Substitutions in an antibody Fv modelled against a Bifidobacterium DUF5082 protein

The target is a DUF5082 domain-containing protein from Bifidobacterium, possibly a single domain of it. The site is mostly helical, with a short loop alongside, and mixes aromatic and charged side chains. All structures and binding outcomes here come from computational prediction, not measurement.

Target: MASPEFEAFMKQMDDLSNQIKEQRARFEKEKAKVDATIAEKSKDIEEKRRKGEYGRAWQVLQQRIDMGKTCENDIYAGIDKSPEAREVRGYLEANMVYVRDYVTDTDDEDNEAAKGRSELDAGMRKLHDLEAQAGRN

Starting Fv: VH: EVQLQQPGPVLVKPGPSVKISCKASGFTFTDAHIHWVKQSHGKSLEWIGLVLIEFDFTYYNQQFKGKATLTVDTSSSTAYMDLNSLTSEDSAVYYCTRGLFFIPVMNVWGTGTTVTVSS VL: QIVLTQSPALMAASPGEKVTITCSVSSSVSIYSLHWYQQKSETSPKPWIYGTSNLASGVPVRFSGSGSGTSYSLTISSMEAEDAATYYCQQKSGSTPTFGGGTKLEIK

In silico complex, binder last:
Amino acid sequence: MASPEFEAFMKQMDDLSNQIKEQRARFEKEKAKVDATIAEKSKDIEEKRRKGEYGRAWQVLQQRIDMGKTCENDIYAGIDKSPEAREVRGYLEANMVYVRDYVTDTDDEDNEAAKGRSELDAGMRKLHDLEAQAGRN
Amino acid sequence: EVQLQQPGPVLVKPGPSVKISCKASGFTFTDAHIHWVKQSHGKSLEWIGLVLIEFDFTYYNQQFKGKATLTVDTSSSTAYMDLNSLTSEDSAVYYCTRGLFFIPVMNVWGTGTTVTVSS
Amino acid sequence: QIVLTQSPALMAASPGEKVTITCSVSSSVSIYSLHWYQQKSETSPKPWIYGTSNLASGVPVRFSGSGSGTSYSLTISSMEAEDAATYYCQQKSGSTPTFGGGTKLEIK
């Protein structure tokens, strides 16, 4: 016997399938926007390297990237051992110290962290006292 | 075409503060770091600090913490340095400079602002 | 902080003379962290040599830089009148860049 419950299940599965399809379409659209923004910024950096605006070493490295002889990952990871790759890694290391200090400093605001911990401790004591008063046992 | 424009000479009295502007043009302001450098008469150059504009994060030479405050206004592409509690020791030429993550030097220097603190 | 000591503080050279200016660094730095600036009277400093040995744009090829560790130098192979200026070394290896005291180079 065909049942109304089976037809209702089949419609529910169709509705779910359409919802998943719509969610995927939204995700792909947002990803495409992010990818386009990254590509635009990367293209601008590459053009500046080609023009020599970031110095001779980056100009040489960009020519090698364009020819498929190296890539940014190999340059940054130290796999590319060319003199030019070593030079740009040295320059980048000098500037990256400030980014590392930025990340560390925002994590180590001791007065704000100490204040927040003190307030949390006080709140936990109040909650404990209220639970004891209510006789929740 | 790449420029950092600073105001001309200023004469101030001991005690109050002075704020020096640094107007950027000809480059993408948020891609840069703006450094500040002090040059006293007969003395070398002293690094005051920098602003990482993208992160709105400021790093100071320890010797200038409490003396200098560095800020930026991205809507006007302008960096500022505020010097407080002025004394004759603050009399100097002050430069703003531009650095980039991908190059090692302060490759663009402002026109310089001579600050004279006199009583 | 890393202290840079330049020598000499003041010198003069005749046209055609070889000039060498030294920069001594209190702690060893990378060759990529040592830079030179030129400053003429009443102007802002200009990048001159970066990463020890690379000439900035527009710098004449008679200039060269060398060194490693704690000892660096700027050399002019043949002095010209336009080279009269003050030269500063800079290290930019840690969180606080520092400069040398400068070498004022005059033409005889």

Numbering is sequential along each chain. Binder residues are marked VH or VL, and unmarked residues are the target's. Each variant is built on and compared with the reference, the best design so far.

With VH F57→W, VH P104→M and VL K92→Y, the Fv is a poorer predicted binder. The original residues touch D101, Y102 and D105, pack on Y91, and hydrogen-bond to N95, respectively. The larger replacements may crowd these sites, but no reliable pose emerges to show it.

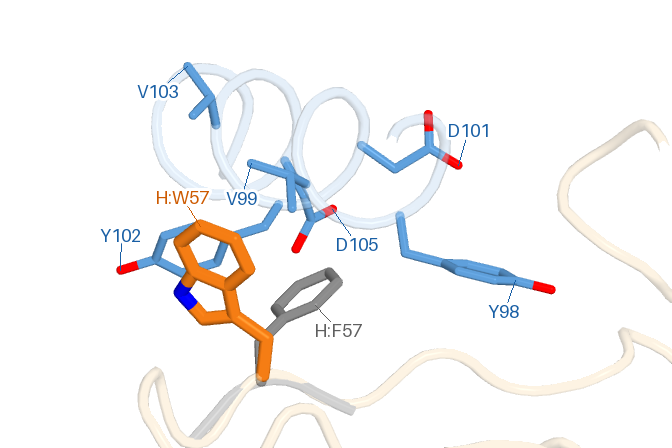
VH F57→W near Y102 and D105, with the variant laid onto the earlier pose (old side chain gray, new orange, target residues blue). Only one of the repeated predictions is pictured each time, with dashes for its possible hydrogen bonds; a bond that most other predictions lack is treated as absent in the text.

Combining VH L100→P, VH F102→D and VL Y32→F is expected to give a weaker binder. Both VH residues originally pack on Y54, and VL Y32 lies against Y91 and its neighbours. Burying aspartate could be costly, although the variant's placement is too uncertain to tell.

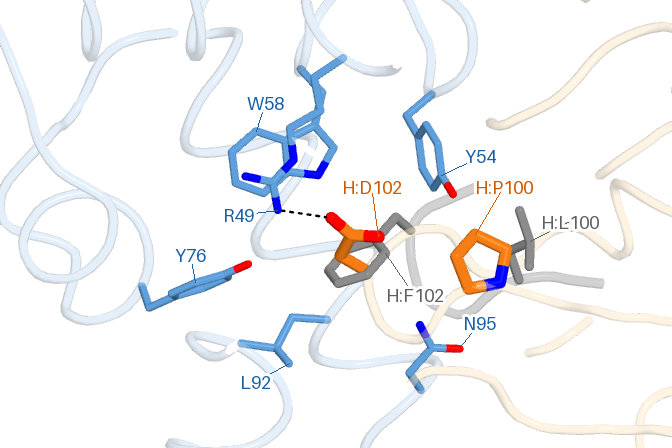
VH F102→D and VH L100→P with Y54, W58 and N95.

VH I103→P, VL Y32→F and VL K92→S also yield a poorer predicted binder. In the reference, the VH I103 backbone and VL K92 both hydrogen-bond to N95. Proline and a short serine might disturb those bonds, but again the pose is unresolved.

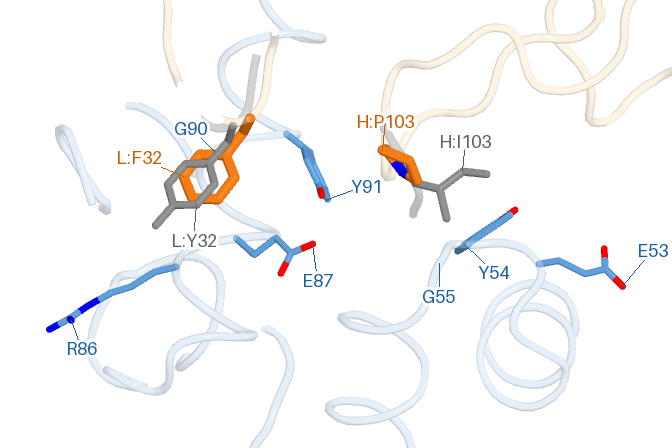
VL Y32→F and VH I103→P with Y54, E87 and Y91.

The variant carrying VH T30→W, VL K92→L and VL G94→S is expected to be a stronger binder and becomes the reference. Where threonine made no steady contact, tryptophan packs on T37, K41 and I45 and hydrogen-bonds to D44. VL L92 gives up lysine's bond to N95, and VL S94 remains peripheral. Elsewhere, the VH L100 and VH I103 backbones release N95, while hydrogen bonds form from VH H33 to N95, VH D31 to Y54 and the VH F102 backbone to W58. The added tryptophan surface plausibly helps, though its effect is not isolated.

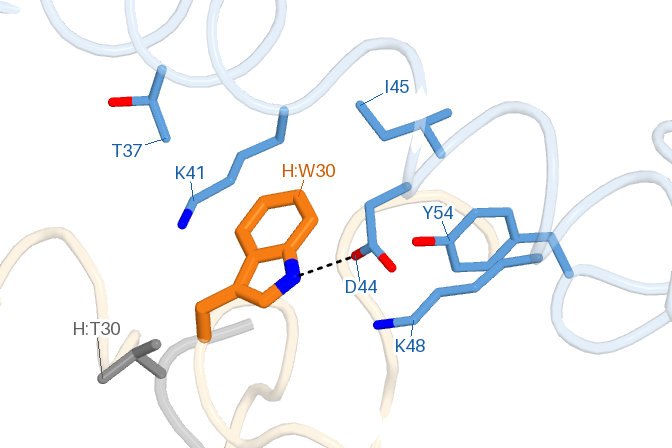
VH T30→W with T37, K41, D44 and I45, the earlier binder laid onto the variant's pose.

VH Y59→R, VH F101→A and VL S94→A make a much poorer predicted binder. Arginine turns packing on D101 into a salt bridge, but VH A101 loses the ring's contacts with V34, I38 and N95, keeping only the backbone bond to N95. VL A94 stays marginal. The ion pair apparently cannot offset the lost packing and the loss of the VH H33 and VH F102 hydrogen bonds.

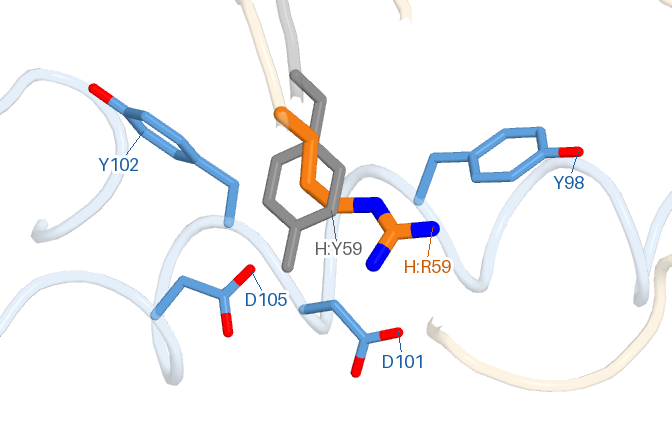
VH Y59→R beside Y98, D101 and Y102.

A weaker binder is expected from VH W30→D, VH D31→N and VH F57→W. Aspartate loses the tryptophan's contacts, and neutral VH N31 gives up a salt bridge to K48 and a hydrogen bond to Y54. VH W57 keeps Y102 but trades Y98 for V99. The CDR-H1 losses seem the likelier cause.

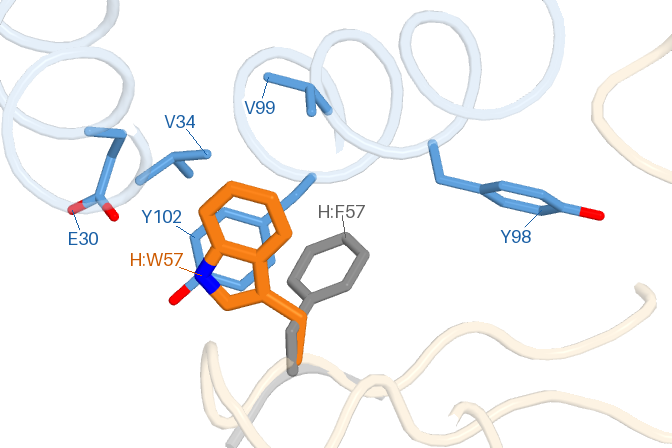
VH F57→W with Y98, V99 and Y102.

Introducing VH L50→I, VH I103→M and VL Y32→W produces a better predicted binder, and all three are carried forward. VH I50 still packs on Y98, and VH M103 on Y54 and Y91. VL W32 covers E87, G90 and Y91 but no longer R86, while VL S95 gains packing on V97 and Y98. The broad indole may suit the surface left open by glycine, but such similar contacts leave the gain largely unexplained.

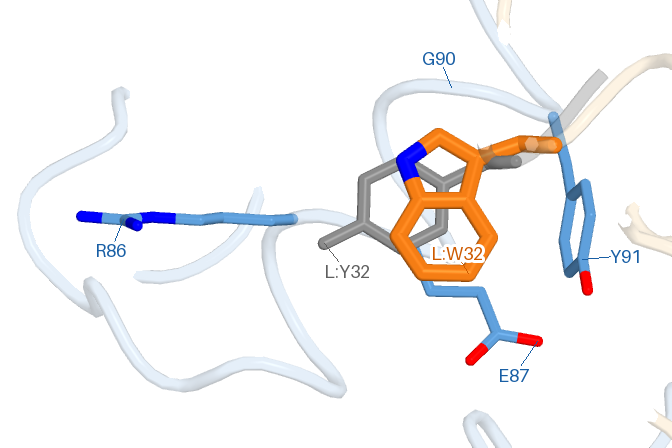
VL Y32→W with R86, E87, G90 and Y91.

With VH I50→R, VL L92→N and VL P97→L, the design is expected to be a much weaker binder. Arginine still touches Y98, but VL L97 loses proline's contact with it, and VH W47 and VH F57 lose theirs too. VL N92, like leucine, only grazes the target. The nonpolar pocket around Y98 appears to be disrupted.

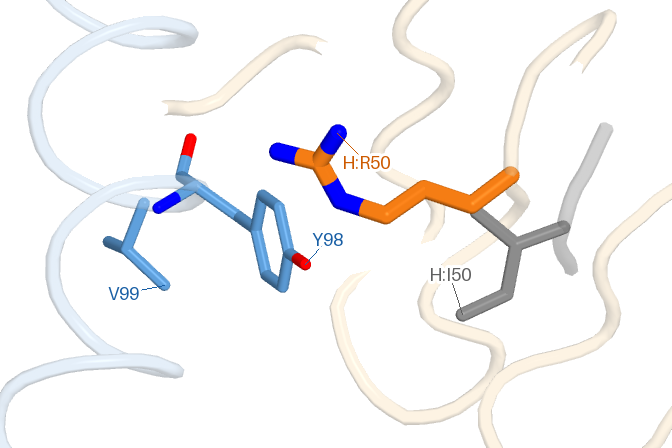
VH I50→R beside Y98 and V99.

VH I50→D, VH L100→F and VL S95→G give a poorer predicted binder. Aspartate hardly reaches Y98, and glycine forfeits serine's packing on V97, Y98 and D101 and its hydrogen bond to D101. VH F100 still meets Y54. The pose shifts, consistent with a looser hold around Y98.

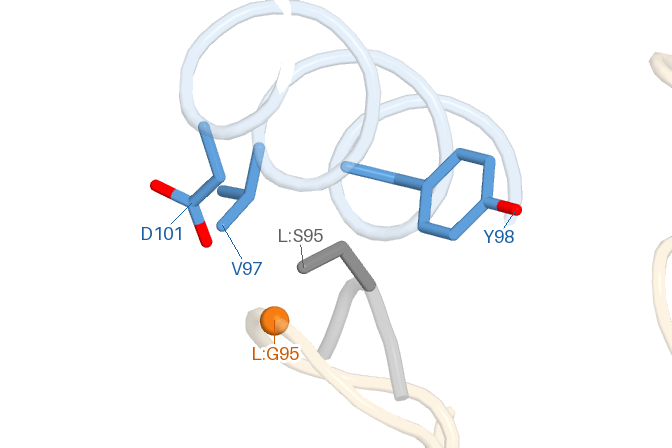
VL S95→G with V97, Y98 and D101.

The combination of VH F102→D, VH P104→S and VL W32→Y is a far poorer predicted binder. Phenylalanine in the reference packs among I45, Y54, W58 and L92. Aspartate gains a salt bridge to R49 but loses I45 and L92, a poor exchange, it seems, in a hydrophobic pocket. Serine only brushes Y91, where proline packed, while VL Y32 keeps tryptophan's partners.

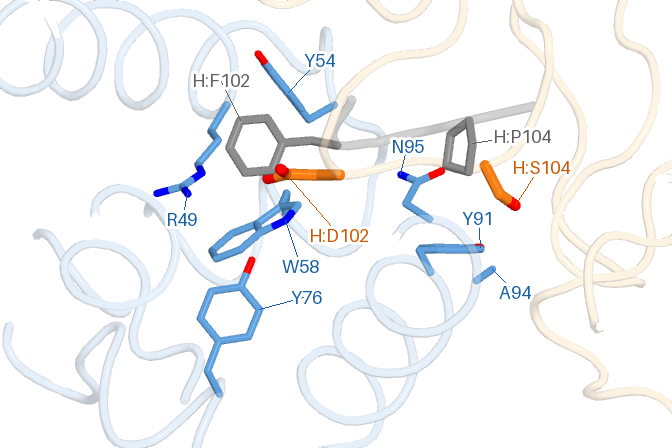
VH F102→D and VH P104→S with R49, Y54, W58 and Y91.

VH T28→E, VH F102→Y and VL L92→V are expected to make a weaker binder. Glutamate replaces a hydrogen bond to K48 with a negative charge near D44, probably a repulsive one. Tyrosine retains most of phenylalanine's contacts but loses the target's L92, and VL V92 makes little contact.

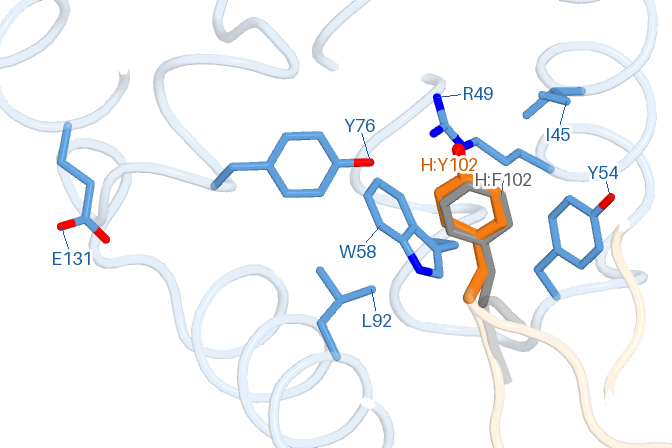
VH F102→Y among I45, Y54, W58 and L92.

A much weaker binder is expected with VH F57→W, VH F102→D and VH P104→G. VH W57 loses steady contact with Y98, V99 and Y102, aspartate keeps only a hydrogen bond to W58, and glycine leaves Y91. The pose shifts, plausibly because packing fails in several places together.

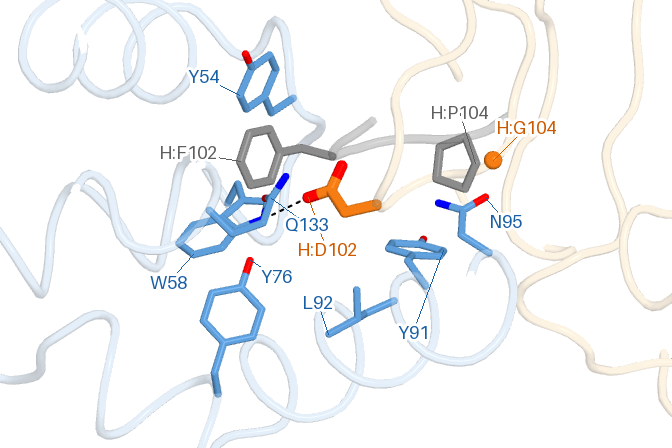
VH F102→D and VH P104→G with Y54, W58 and Y91.

VH L100→N, VH F101→Y and VL S93→N leave an about equally good predicted binder, and the reference stands. Asparagine at VH 100 still packs on Y54, and VL N93 remains at the rim near V97. Tyrosine keeps L92 and the backbone bond to N95 and adds V34 and I38. Losses elsewhere, including the salt bridge from VH D31 to K48, may cancel that gain.

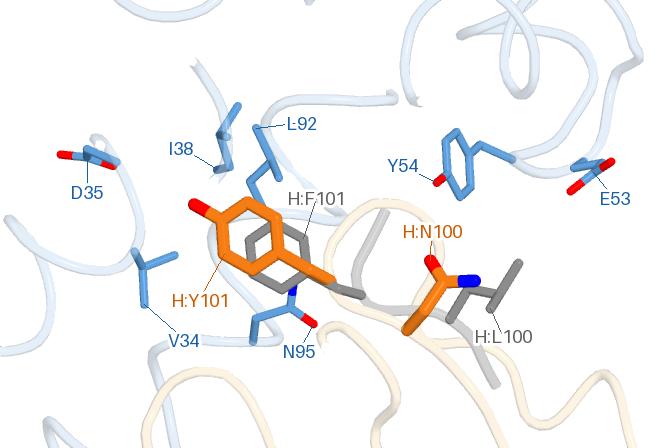
VH F101→Y and VH L100→N with V34, I38, Y54 and L92.

With VH D31→E, VH M103→P and VL W32→Y, the result is a much poorer predicted binder. Glutamate keeps the K48 salt bridge but loses the Y54 hydrogen bond and approaches the like-charged D44. Proline and tyrosine preserve their predecessors' contacts. Repulsion may contribute, as may lost contacts elsewhere with I45, D101 and D105.

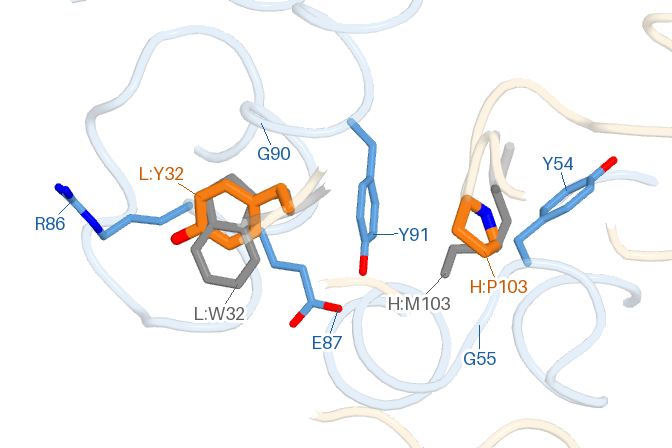
VL W32→Y and VH M103→P with Y54, E87 and Y91.

VH M103→S, VH P104→G and VL W32→S are expected to give a far weaker binder. All three reference residues pack on Y91, and the small replacements would presumably uncover it. No dependable pose is available to confirm this.

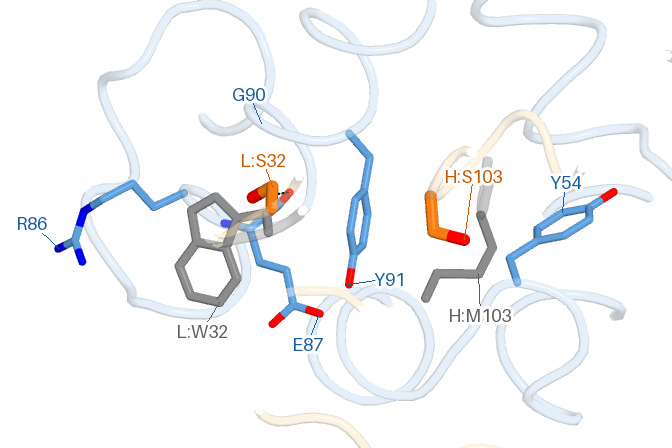
VL W32→S and VH M103→S with Y54, G90 and Y91.

The best design overall carries VH T30→W, VH L50→I, VH I103→M, VL Y32→W, VL K92→L and VL G94→S. It is a far better predicted binder than the start, with a moderately confident interface.

Final Fv: VH: EVQLQQPGPVLVKPGPSVKISCKASGFTFWDAHIHWVKQSHGKSLEWIGIVLIEFDFTYYNQQFKGKATLTVDTSSSTAYMDLNSLTSEDSAVYYCTRGLFFMPVMNVWGTGTTVTVSS VL: QIVLTQSPALMAASPGEKVTITCSVSSSVSIWSLHWYQQKSETSPKPWIYGTSNLASGVPVRFSGSGSGTSYSLTISSMEAEDAATYYCQQLSSSTPTFGGGTKLEIK

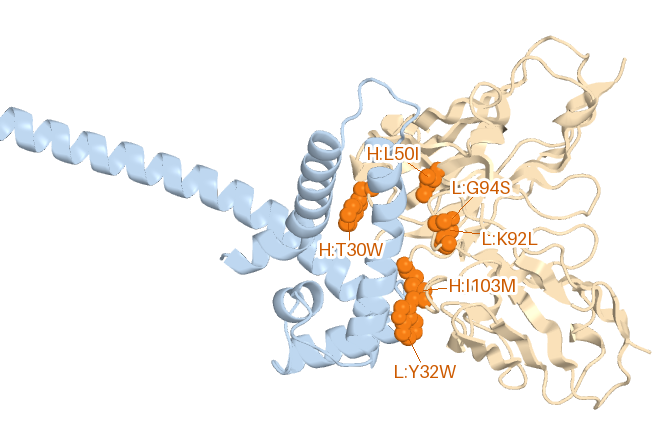
The final complex, with the target pale blue, the binder pale orange and side chains that differ from the start as orange spheres.

Because substitutions were made in groups, preferences at single positions are inferences. The predictions favor nonpolar packing around the target's aromatic residues: phenylalanine at VH 102 among I45, Y54, W58 and L92; VL W32, VH M103 and VH P104 over Y91; and VH W47, VH I50, VH F57, VH Y59 and VL P97 around Y98. They also favor tryptophan at VH 30 against I45 and either phenylalanine or tyrosine at VH 101. Polar contacts complete the interface, with VH T28 and VH D31 at K48, VH H33 at N95 and VL S95 at D101. The predictions disfavor charges at VH 50 or VH 102, glutamate near D44, small side chains over Y91, and trading an aromatic ring for a salt bridge.